# Fitting an antibody to a helix and loop on a LuxR family regulator

How does an antibody get a grip on a surface that is greasy in one spot and polar right next door? That was the problem posed by this site on a bacterial LuxR family transcriptional regulator. A helix carrying methionines and a tryptophan runs into a glycine-containing loop, with glutamines and charged side chains nearby. Methionine offers a flexible, nonpolar surface, while glycine offers little but backbone.

The target sequence: MSRKEELKAAYKQNWHKLRTMGVYQIKNRANGKVFLEASLNLEGTIDRDRMWLTMGGHQNQKLQQEWDTFGAQTFTIEILETLTPTDDPRDYALEAKILLEIWLETLSPYGEKGYLPPPRR

The starting antibody Fv: VH: QVQLEQSGAEVKKPGSSVKVSCKASGPTFDNYLDSWVRQAPGQGLEWMGRIRPNDGTTNYAQKFQGRVTFTADKSTATSYMELRSLKSEDTAVYYCARIIFDGPEEVSFVWGLGTTVTVSS VL: DIVMTQSPLSLPVIPGEPASISCRSSQSVLTPNGLTVVDWYLQKPGQSPQLLIYLTSYRLSGVPDRFSGSGSGTDFTLTISRVEAEDVGVYYCLQYPSKSVSTFGGGTKLEIK

Computed backbone of the complex, before any changes:
């Protein structure tokens, strides 16, 4: 392993301590529909969503269509829950996925309630 | 390295229609927006409108409303601009421009080389 | 439709000196989520336009760092810290909201004295 590779590995090991991780929500206040996503970099992901929705290129078509129809002022973006990092070995990607699954069950953001595709049977 | 290939130059009579195509070569992407911009000889850039191929949503500049139709075929990464009831002042180079939403925080901007449309009797 | 007014129309510059191009919108282009959607393009002679700056201040990858954008609400500026010969051409601002029409400014021709 080169010295460069060793330095990259050390930086990557500490990455999670430098960022806010968890689940966030984008909500249409006019109809109550929600979009949920997990992120290991909440601030960066939320900034990306704002930029893409503003430019008209968000990956979620239903969300983008309603953003265009109702206007950005109708929507709120907020963090629902964060993962607090520790020094212990942890799989934050798995924890964020599990946290998202819990929020998906709680909010059921499908059909009339949200922008996500229903889970498969 | 995405490139946009536009259809060839056209000479049209007043009152007729023209349809310009714009096809991407190279890597393909699921999420993009196409704009059409024209430039009359010796003049500045004039924005004509935009289409979101994923759902067919269009926005046309007021000047062209009723005379222009944008369509898209996402399976071939091709967009089309049709301008009807041509007048001599429609003589211009017609550009397609694509905004590609690619990966976290990345956006790519690509322009075609332009299609010259000449309207004369 | 929002009108974008550029100044100056012509900008002769000595290589190595700074240049500044102004664009003013007829109404605020600030979105409710805090972004201003103003882009800057350069069209070199005989070429298609190329993007330099998007969302007021974001420099596109590969664009030299001598180009910068700033502004707020209705007043926007493209700054070139030291002009080079390859920078000649016509510069355009563009306002670009996601659900409404976009409009170009009238252009600013940058040329070497």
């Amino acid at each position: 392993m080169s010295r460069k590779e060793e330095l990259k590995a050390a930086y990557k090991q500490n990455w999670h301590k430098l960022r806010t991780m968890g689940v966030y929500q984008i909500k249409n206040r006019a109809n109550g529909k929600v979009f949920l996503e997990a992120s290991l970099n909440l601030e960066g992901t939320i900034d990306r969503d704002r930029m893409w929705l503003t430019m008209g290129g968000h990956q979620n078509q239903k969300l983008q269509q309603e953003w265009d129809t109702f206007g950005a002022q109708t929507f709120t973006i907020e963090i629902l829950e964060t993962l607090t990092p520790t020094d212990d070995p942890r799989d934050y990607a798995l924890e964020a996925k599990i946290l998202l699954e819990i929020w998906l069950e709680t909010l059921s953001p499908y059909g009339e309630k949200g922008y996500l595709p229903p889970p498969r049977r | 390295q995405v490139q946009l290939e536009q259809s060839g130059a056209e000479v049209k009579k007043p009152g007729s229609s023209v349809k310009v195509s714009c096809k991407a070569s190279g890597p393909t992407f699921d999420n993009y927006l196409d704009s059409w911009v024209r430039q009359a000889p010796g003049q500045g850039l004039e924005w004509m409108g935009r289409i979101r191929p994923n759902d067919g949503t269009t926005n046309y500049a007021q000047k062209f409303q009723g005379r222009v139709t944008f369509t898209a075929d996402k399976s071939t990464a091709t967009s089309y601009m049709e301008l009807r009831s041509l007048k001599s002042e429609d003589t211009a180079v017609y550009y397609c421009a694509r905004i590609i939403f690619d990966g976290p925080e990345e956006v790519s901007f690509v322009w075609g080389l332009g299609t010259t449309v000449t309207v004369s009797s | 439709d929002i009108v974008m007014t550029q100044s100056p129309l012509s900008l002769p510059v000595i290589p190595g000196e700074p240049a500044s191009i102004s664009c003013r919108s007829s109404q605020s282009v600030l979105t409710p989520n805090g972004l201003t959607v103003v882009d800057w393009y350069l069209q070199k002679p005989g070429q298609s336009p190329q993007l330099l700056i998007y969302l007021t201040s974001y420099r596109l990858s590969g664009v030299p760092d001598r180009f910068s954008g700033s502004g707020s609400g209705t007043d926007f500026t493209l700054t070139i810290s030291r002009v080079e010969a390859e920078d000649v051409g016509v510069y355009y601002c563009l306002q670009y909201p996601s659900k409404s029409v976009s409009t170009f400014g009238g252009g600013t021709k940058l040329e070497i004295k």

I'll mark the antibody's residues HC or LC, for heavy or light chain, numbered sequentially along each. Residues without a prefix belong to the target. Every structure here was computed, and every statement about binding is a prediction from a modeled interface, not a measurement.

At the outset, HC Phe101 lay against Trp52, Met55 and Gly57, while HC Arg52 reached the Gly56 backbone and Asp68. The light chain covered Arg50, Met51, Thr54 and Met55. This design was our first running best.

## 1. LC N33S

With LC N33S, predicted binding held steady. In CDR-L1, LC Asn33 had hydrogen-bonded to Thr54. Serine kept that bond and also rested against Arg50. A shorter polar side chain could apparently do the same job, but it offered no advantage, so we stayed with the starting design.

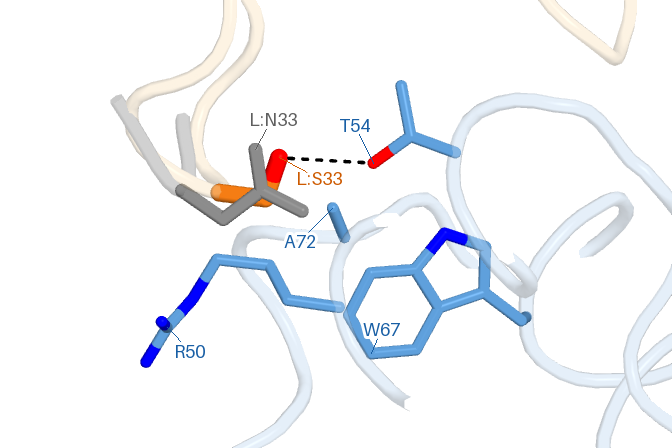
LC N33S near Arg50 and Thr54, with the old side chain in gray, the new one in orange and target residues in blue. Only one of the repeated predictions is pictured each time, with dashes for its possible hydrogen bonds; only those that persist from model to model count as bonds in the text.

## 2. HC N54Y + F101W

The verdict on HC N54Y + F101W was sharply reduced predicted binding. HC Asn54 had packed against Gln61, and HC Phe101 against Trp52, Met55 and Gly57. The variant could not be placed reliably, so I have no new contacts to show you. Both swaps added bulk and may have crowded the interface, but we cannot blame either one alone.

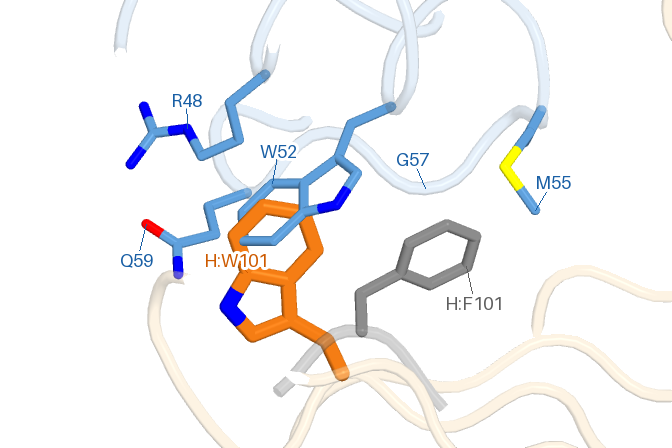
HC F101W, laid onto the earlier design's pose, near Trp52, Met55 and Gly57.

## 3. LC N33A

Once LC N33A was in the sequence, predicted affinity was essentially unchanged. Alanine could not make the side-chain hydrogen bond to Thr54 and only grazed the target. LC Ser98 also lost its packing and its backbone-to-backbone bond, while HC Val107 picked up Trp52 and LC Tyr54 picked up Met55. I take this to mean the original bond was dispensable. The running best stood.

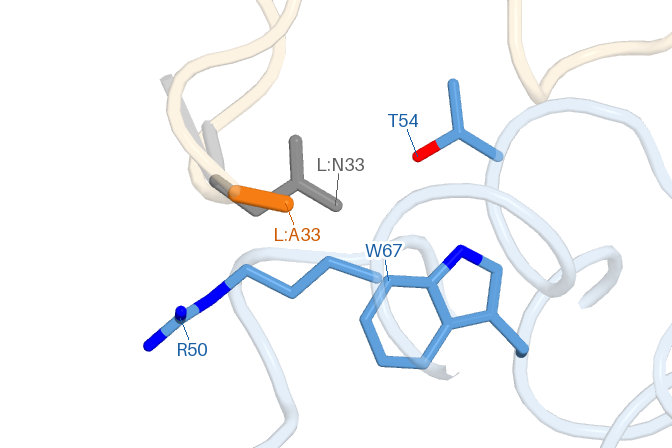
LC N33A beside Arg50, Thr54 and Trp67.

## 4. HC R52A + LC L35V

The HC R52A + LC L35V variant was one to drop, predicted to bind far worse. HC Arg52, in CDR-H2, had supplied a hydrogen bond to the Gly56 backbone and a salt bridge to Asp68, and alanine can make neither. Valine meanwhile shortened LC Leu35, which had covered Arg50, Met51 and Thr54. No trustworthy pose emerged, and either loss could have contributed.

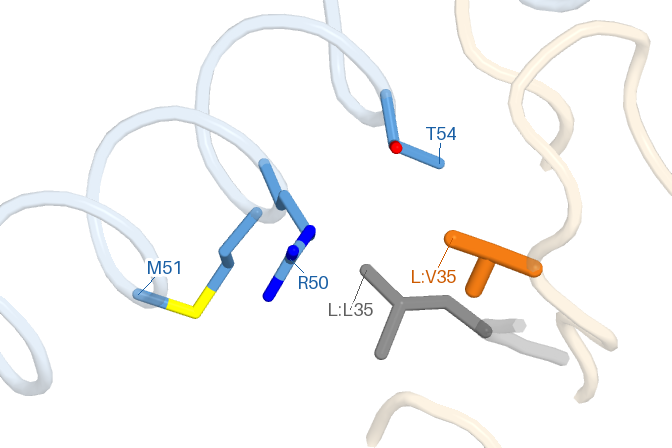
LC L35V, laid onto the earlier design's pose, near Arg50, Met51 and Thr54.

## 5. HC R52S + E105L

HC R52S + E105L: a much worse binder in the prediction. Serine is polar, but it lacks arginine's reach and charge. HC Glu105, in CDR-H3, had only brushed Gly44 and Arg48. Again the complex had no dependable arrangement. Both variants lacking HC Arg52 had fared badly, which suggested that it mattered, although each carried a second swap.

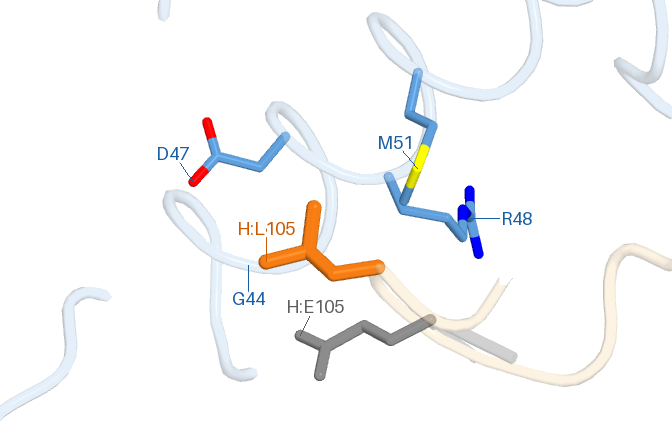
HC E105L near Gly44, Asp47, Arg48 and Met51.

## 6. HC L33Y + N54Q

With HC L33Y + N54Q, predicted binding weakened greatly. HC Leu33, in CDR-H1, had sat against Gly56, and HC Asn54 against Gln61. A glycine lets its partner come very close, so there may have been no room for a tyrosine ring. But glutamine also lengthened its side chain, and with the pose unresolved, crowding remained a guess.

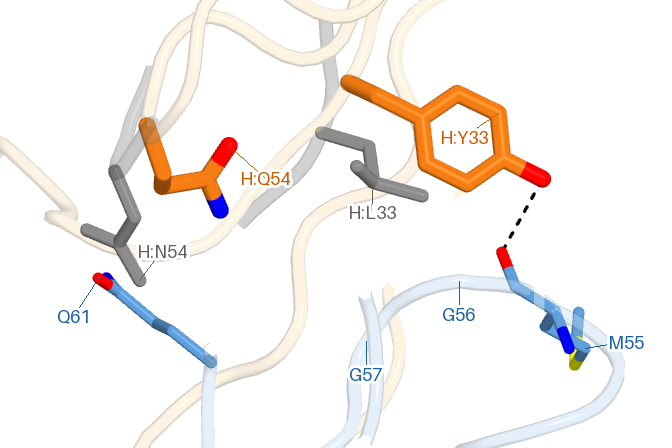
HC L33Y + N54Q near Met55, Gly56, Gly57 and Gln61.

## 7. HC E105A + LC P97R

The verdict on HC E105A + LC P97R was greatly reduced predicted binding, with no credible placement on the target. Both original residues had been marginal, HC Glu105 near Gly44 and Arg48, and LC Pro97 near Thr54, so contacts do not explain this. Perhaps the proline shaped CDR-L3, or the glutamate's charge suited Arg48 from a distance.

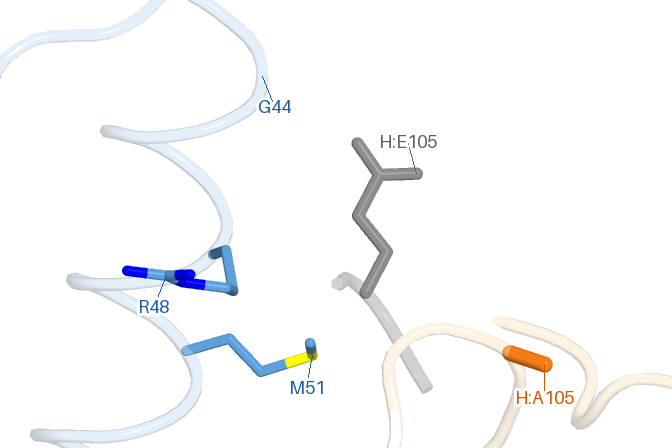
HC E105A, laid onto the earlier design's pose, near Gly44, Arg48 and Met51.

## 8. LC L35H

Once LC L35H was in place, predicted affinity stayed about the same. Leucine had packed against Arg50, Met51 and Thr54, whereas the more polar histidine found no lasting partner. Hydrogen bonds from LC Asn33 and LC Ser98 to Thr54 disappeared too. HC Arg50 gained a salt bridge with Asp68, which may have compensated. We were still carrying the starting design.

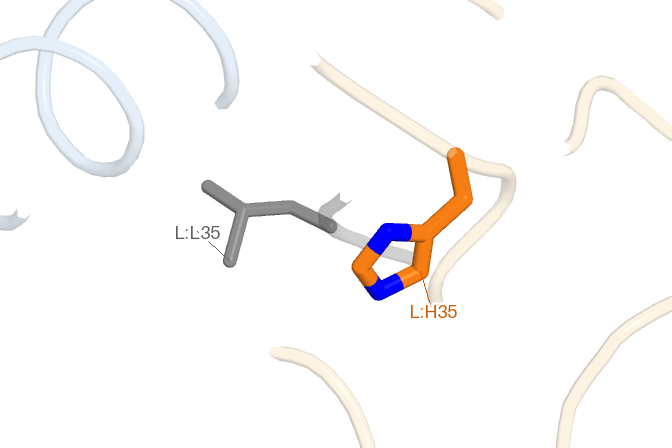
LC L35H, with the old binder laid onto the new pose and no target residue close enough to draw.

## 9. LC P32L + N33L

The LC P32L + N33L variant was predicted to bind far worse and was dropped. LC Pro32 had rested on Ala72 and Gln73, and LC Asn33 had bonded to Thr54. The leucine pair gave no convincing pose. Since alanine had been tolerated at LC position 33, I would suspect the extra greasy bulk or the loss of proline's rigidity before that missing bond.

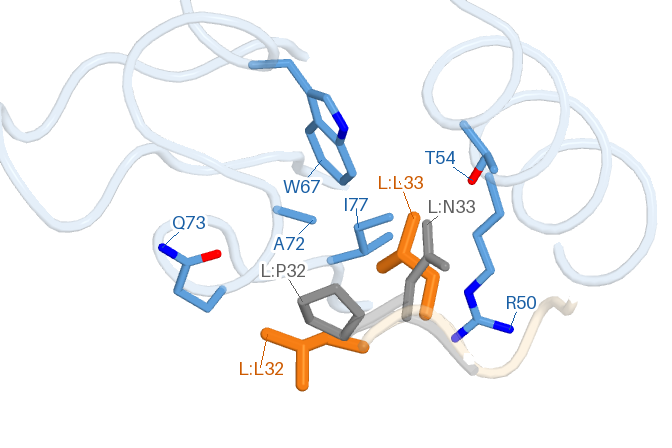
LC P32L + N33L near Arg50, Thr54, Ala72 and Gln73.

## 10. LC V37A + K99R

LC V37A + K99R: a better predicted binder, and the new running best. Locally, little changed. Alanine skimmed Thr54 as valine had, and arginine lay against Asp68 as lysine had.

Elsewhere, HC Glu106 gained packing against Arg48 and a hydrogen bond from its backbone to Trp52. LC Pro32 left Ala72, LC Asn33 lost its bond to Thr54, and LC Ser98 lost its backbone-to-backbone bond there. The antibody may have settled slightly differently, but neither swap can take the credit alone. Both were carried forward.

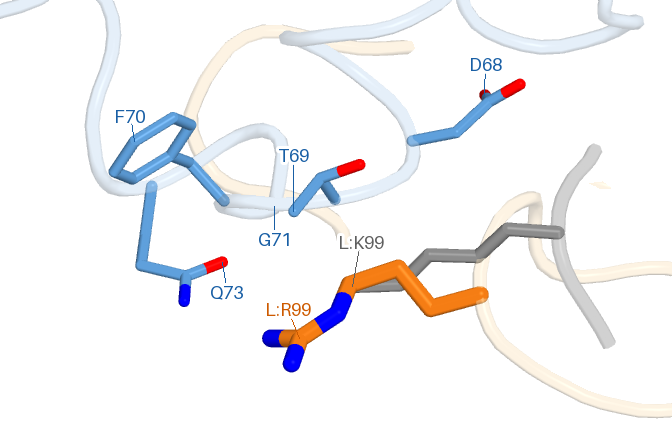
LC K99R near Asp68, Thr69, Phe70 and Gln73.

## 11. HC N54D + LC V38L

With HC N54D + LC V38L, predicted binding held roughly level. HC Asn54 had by now only grazed Gln61, and aspartate made no consistent contact. Neither valine nor leucine at LC position 38 engaged the target.

The pose shifted, though. HC Asn31 traded its Gly57 bond for packing on Trp52, HC Leu33 moved from Gly56 to Met55, and HC Arg50 also reached Met55. HC Arg52 lost its salt bridge, so that bridge was apparently replaceable in this arrangement. Neither swap was kept.

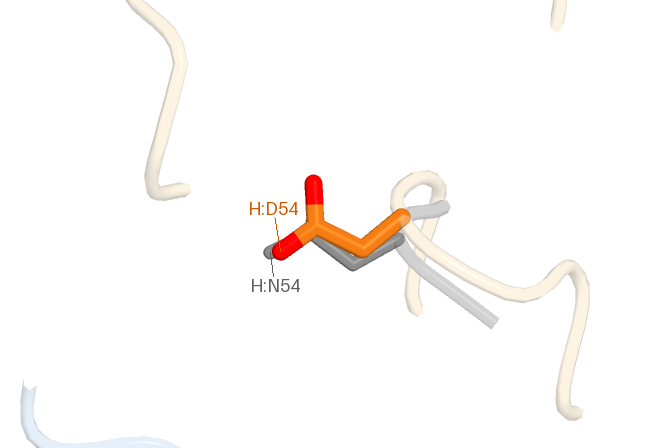
HC N54D, with the old binder laid onto the new pose and no target residue near enough to show.

## 12. LC P32S

The verdict on LC P32S was reduced predicted binding. Proline had packed against Gln73, and serine did not maintain the contact. HC Glu106 lost its hold on Arg48 and Trp52, while LC Tyr58 gained Met51. This time the proline was changed alone, and its ring plausibly provided both a packing surface and a constraint on CDR-L1. We kept it.

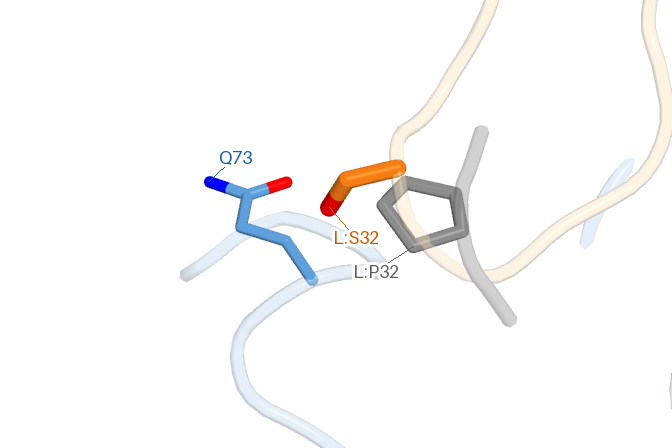
LC P32S beside Gln73.

## 13. HC D102I

Once HC D102I was in the sequence, predicted affinity was lower. The aspartate, in CDR-H3, had just brushed Gln59, and isoleucine found no stable partner. LC Tyr58 gained Met51, but HC Ile99 came off Met55 and HC Glu106 left Arg48 and Trp52. In this setting, the swap seemed to disturb the surrounding loop, and we set it aside.

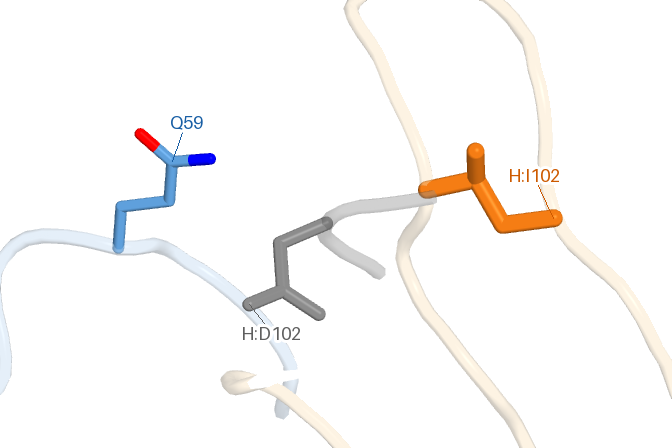
HC D102I beside Gln59.

## 14. HC L33K + I99M

The HC L33K + I99M variant was predicted to bind far worse, so it went no further. Lysine exchanged leucine's packing on Gly56 for a hydrogen bond to the Met55 backbone. Methionine touched Met55 as isoleucine had. LC Pro32 regained Ala72, but HC Phe109 lost Met55 and HC Glu106 lost Arg48. Bringing a charge against a nonpolar patch can cost more than a hydrogen bond repays, though the methionine may share the blame.

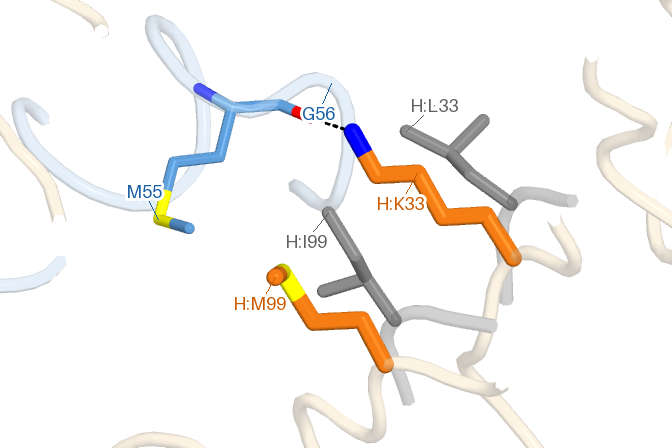
HC L33K + I99M near Met55 and Gly56.

## 15. HC G103Y

HC G103Y: a better binder by prediction, which became the running best. Glycine had made no sustained contact. Tyrosine reached from CDR-H3 to pack against Trp52 and Gln59 and to hydrogen-bond with Glu37, on a target strand. That plausibly explains the gain, since tyrosine offers a broad ring tipped by a hydroxyl.

The HC Pro104 backbone also bonded to Arg48, and LC Tyr58 met Met51. The HC Glu106 contacts with Arg48 and Trp52 vanished, so they were evidently not essential.

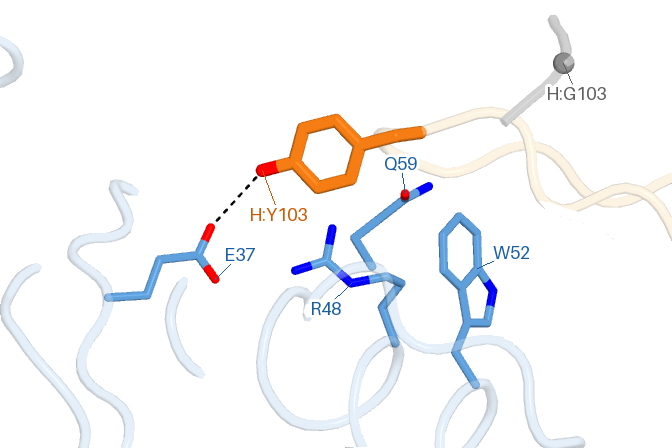
HC G103Y, with the old binder laid onto the new pose, near Glu37, Arg48, Trp52 and Gln59.

## 16. HC D102I

With HC D102I, now next to HC Tyr103, predicted binding improved, and the swap was kept. Aspartate and isoleucine both only grazed Trp52, so direct contacts do not explain it. Notice that this same swap had hurt when its neighbor was glycine. Perhaps the tyrosine held the loop where an uncharged, branched side chain was more comfortable.

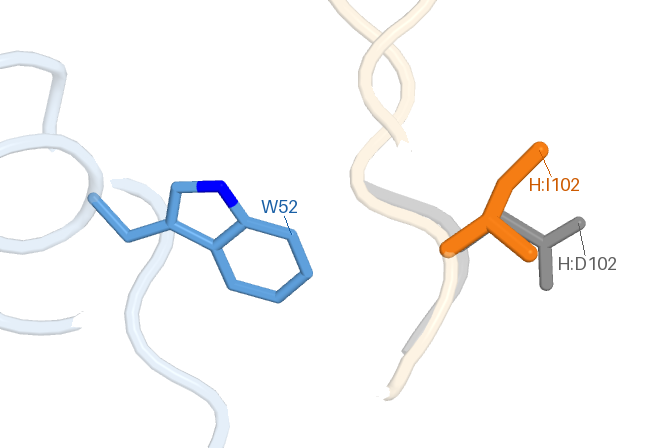
HC D102I beside Trp52.

## What this target wants

The best design overall carried HC D102I + G103Y and LC V37A + K99R. It was predicted to bind far better than the start, with a confidently modeled interface.

Its sequence: VH: QVQLEQSGAEVKKPGSSVKVSCKASGPTFDNYLDSWVRQAPGQGLEWMGRIRPNDGTTNYAQKFQGRVTFTADKSTATSYMELRSLKSEDTAVYYCARIIFIYPEEVSFVWGLGTTVTVSS VL: DIVMTQSPLSLPVIPGEPASISCRSSQSVLTPNGLTAVDWYLQKPGQSPQLLIYLTSYRLSGVPDRFSGSGSGTDFTLTISRVEAEDVGVYYCLQYPSRSVSTFGGGTKLEIK

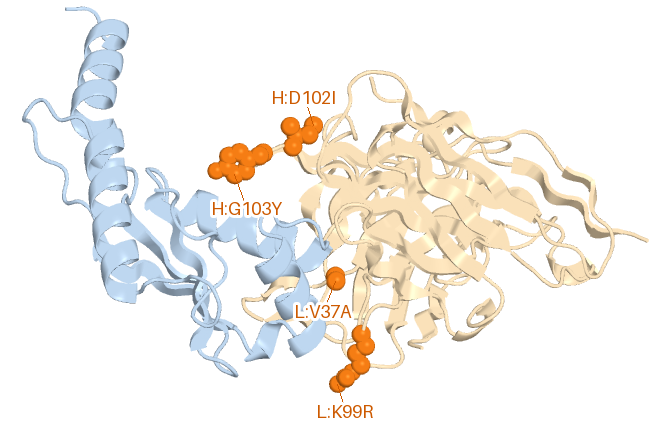
The whole final complex, with the target in pale blue, the binder in pale orange and side chains that differ from the start as orange spheres.

So what did the predictions favor? First, nonpolar and aromatic cover for the methionines. HC Ile99, HC Phe101, HC Phe109 and LC Tyr96 met Met55, LC Leu35 and LC Tyr58 met Met51, and LC Tyr54 and LC Leu55 touched both.

Second, they favored a close fit to the glycine loop, with HC Leu33 against Gly56 and hydrogen bonds to its backbone from HC Asn31 and HC Arg52. Around the edge, HC Asp55 bonded to Gln65, LC Pro32 rested on Ala72 and Gln73, and HC Tyr103 reached Glu37 and Gln59. Isoleucine at HC position 102 helped only with that tyrosine present.

LC position 33 accepted small side chains, polar or not. The predictions argued against giving up LC Pro32 and, on the weaker evidence of paired swaps, against removing HC Arg52, HC Glu105 or LC Pro97, or putting bulk or charge at HC position 33. Above all, they favored keeping the nonpolar center intact while extending an aromatic side chain with a polar tip onto unused surface.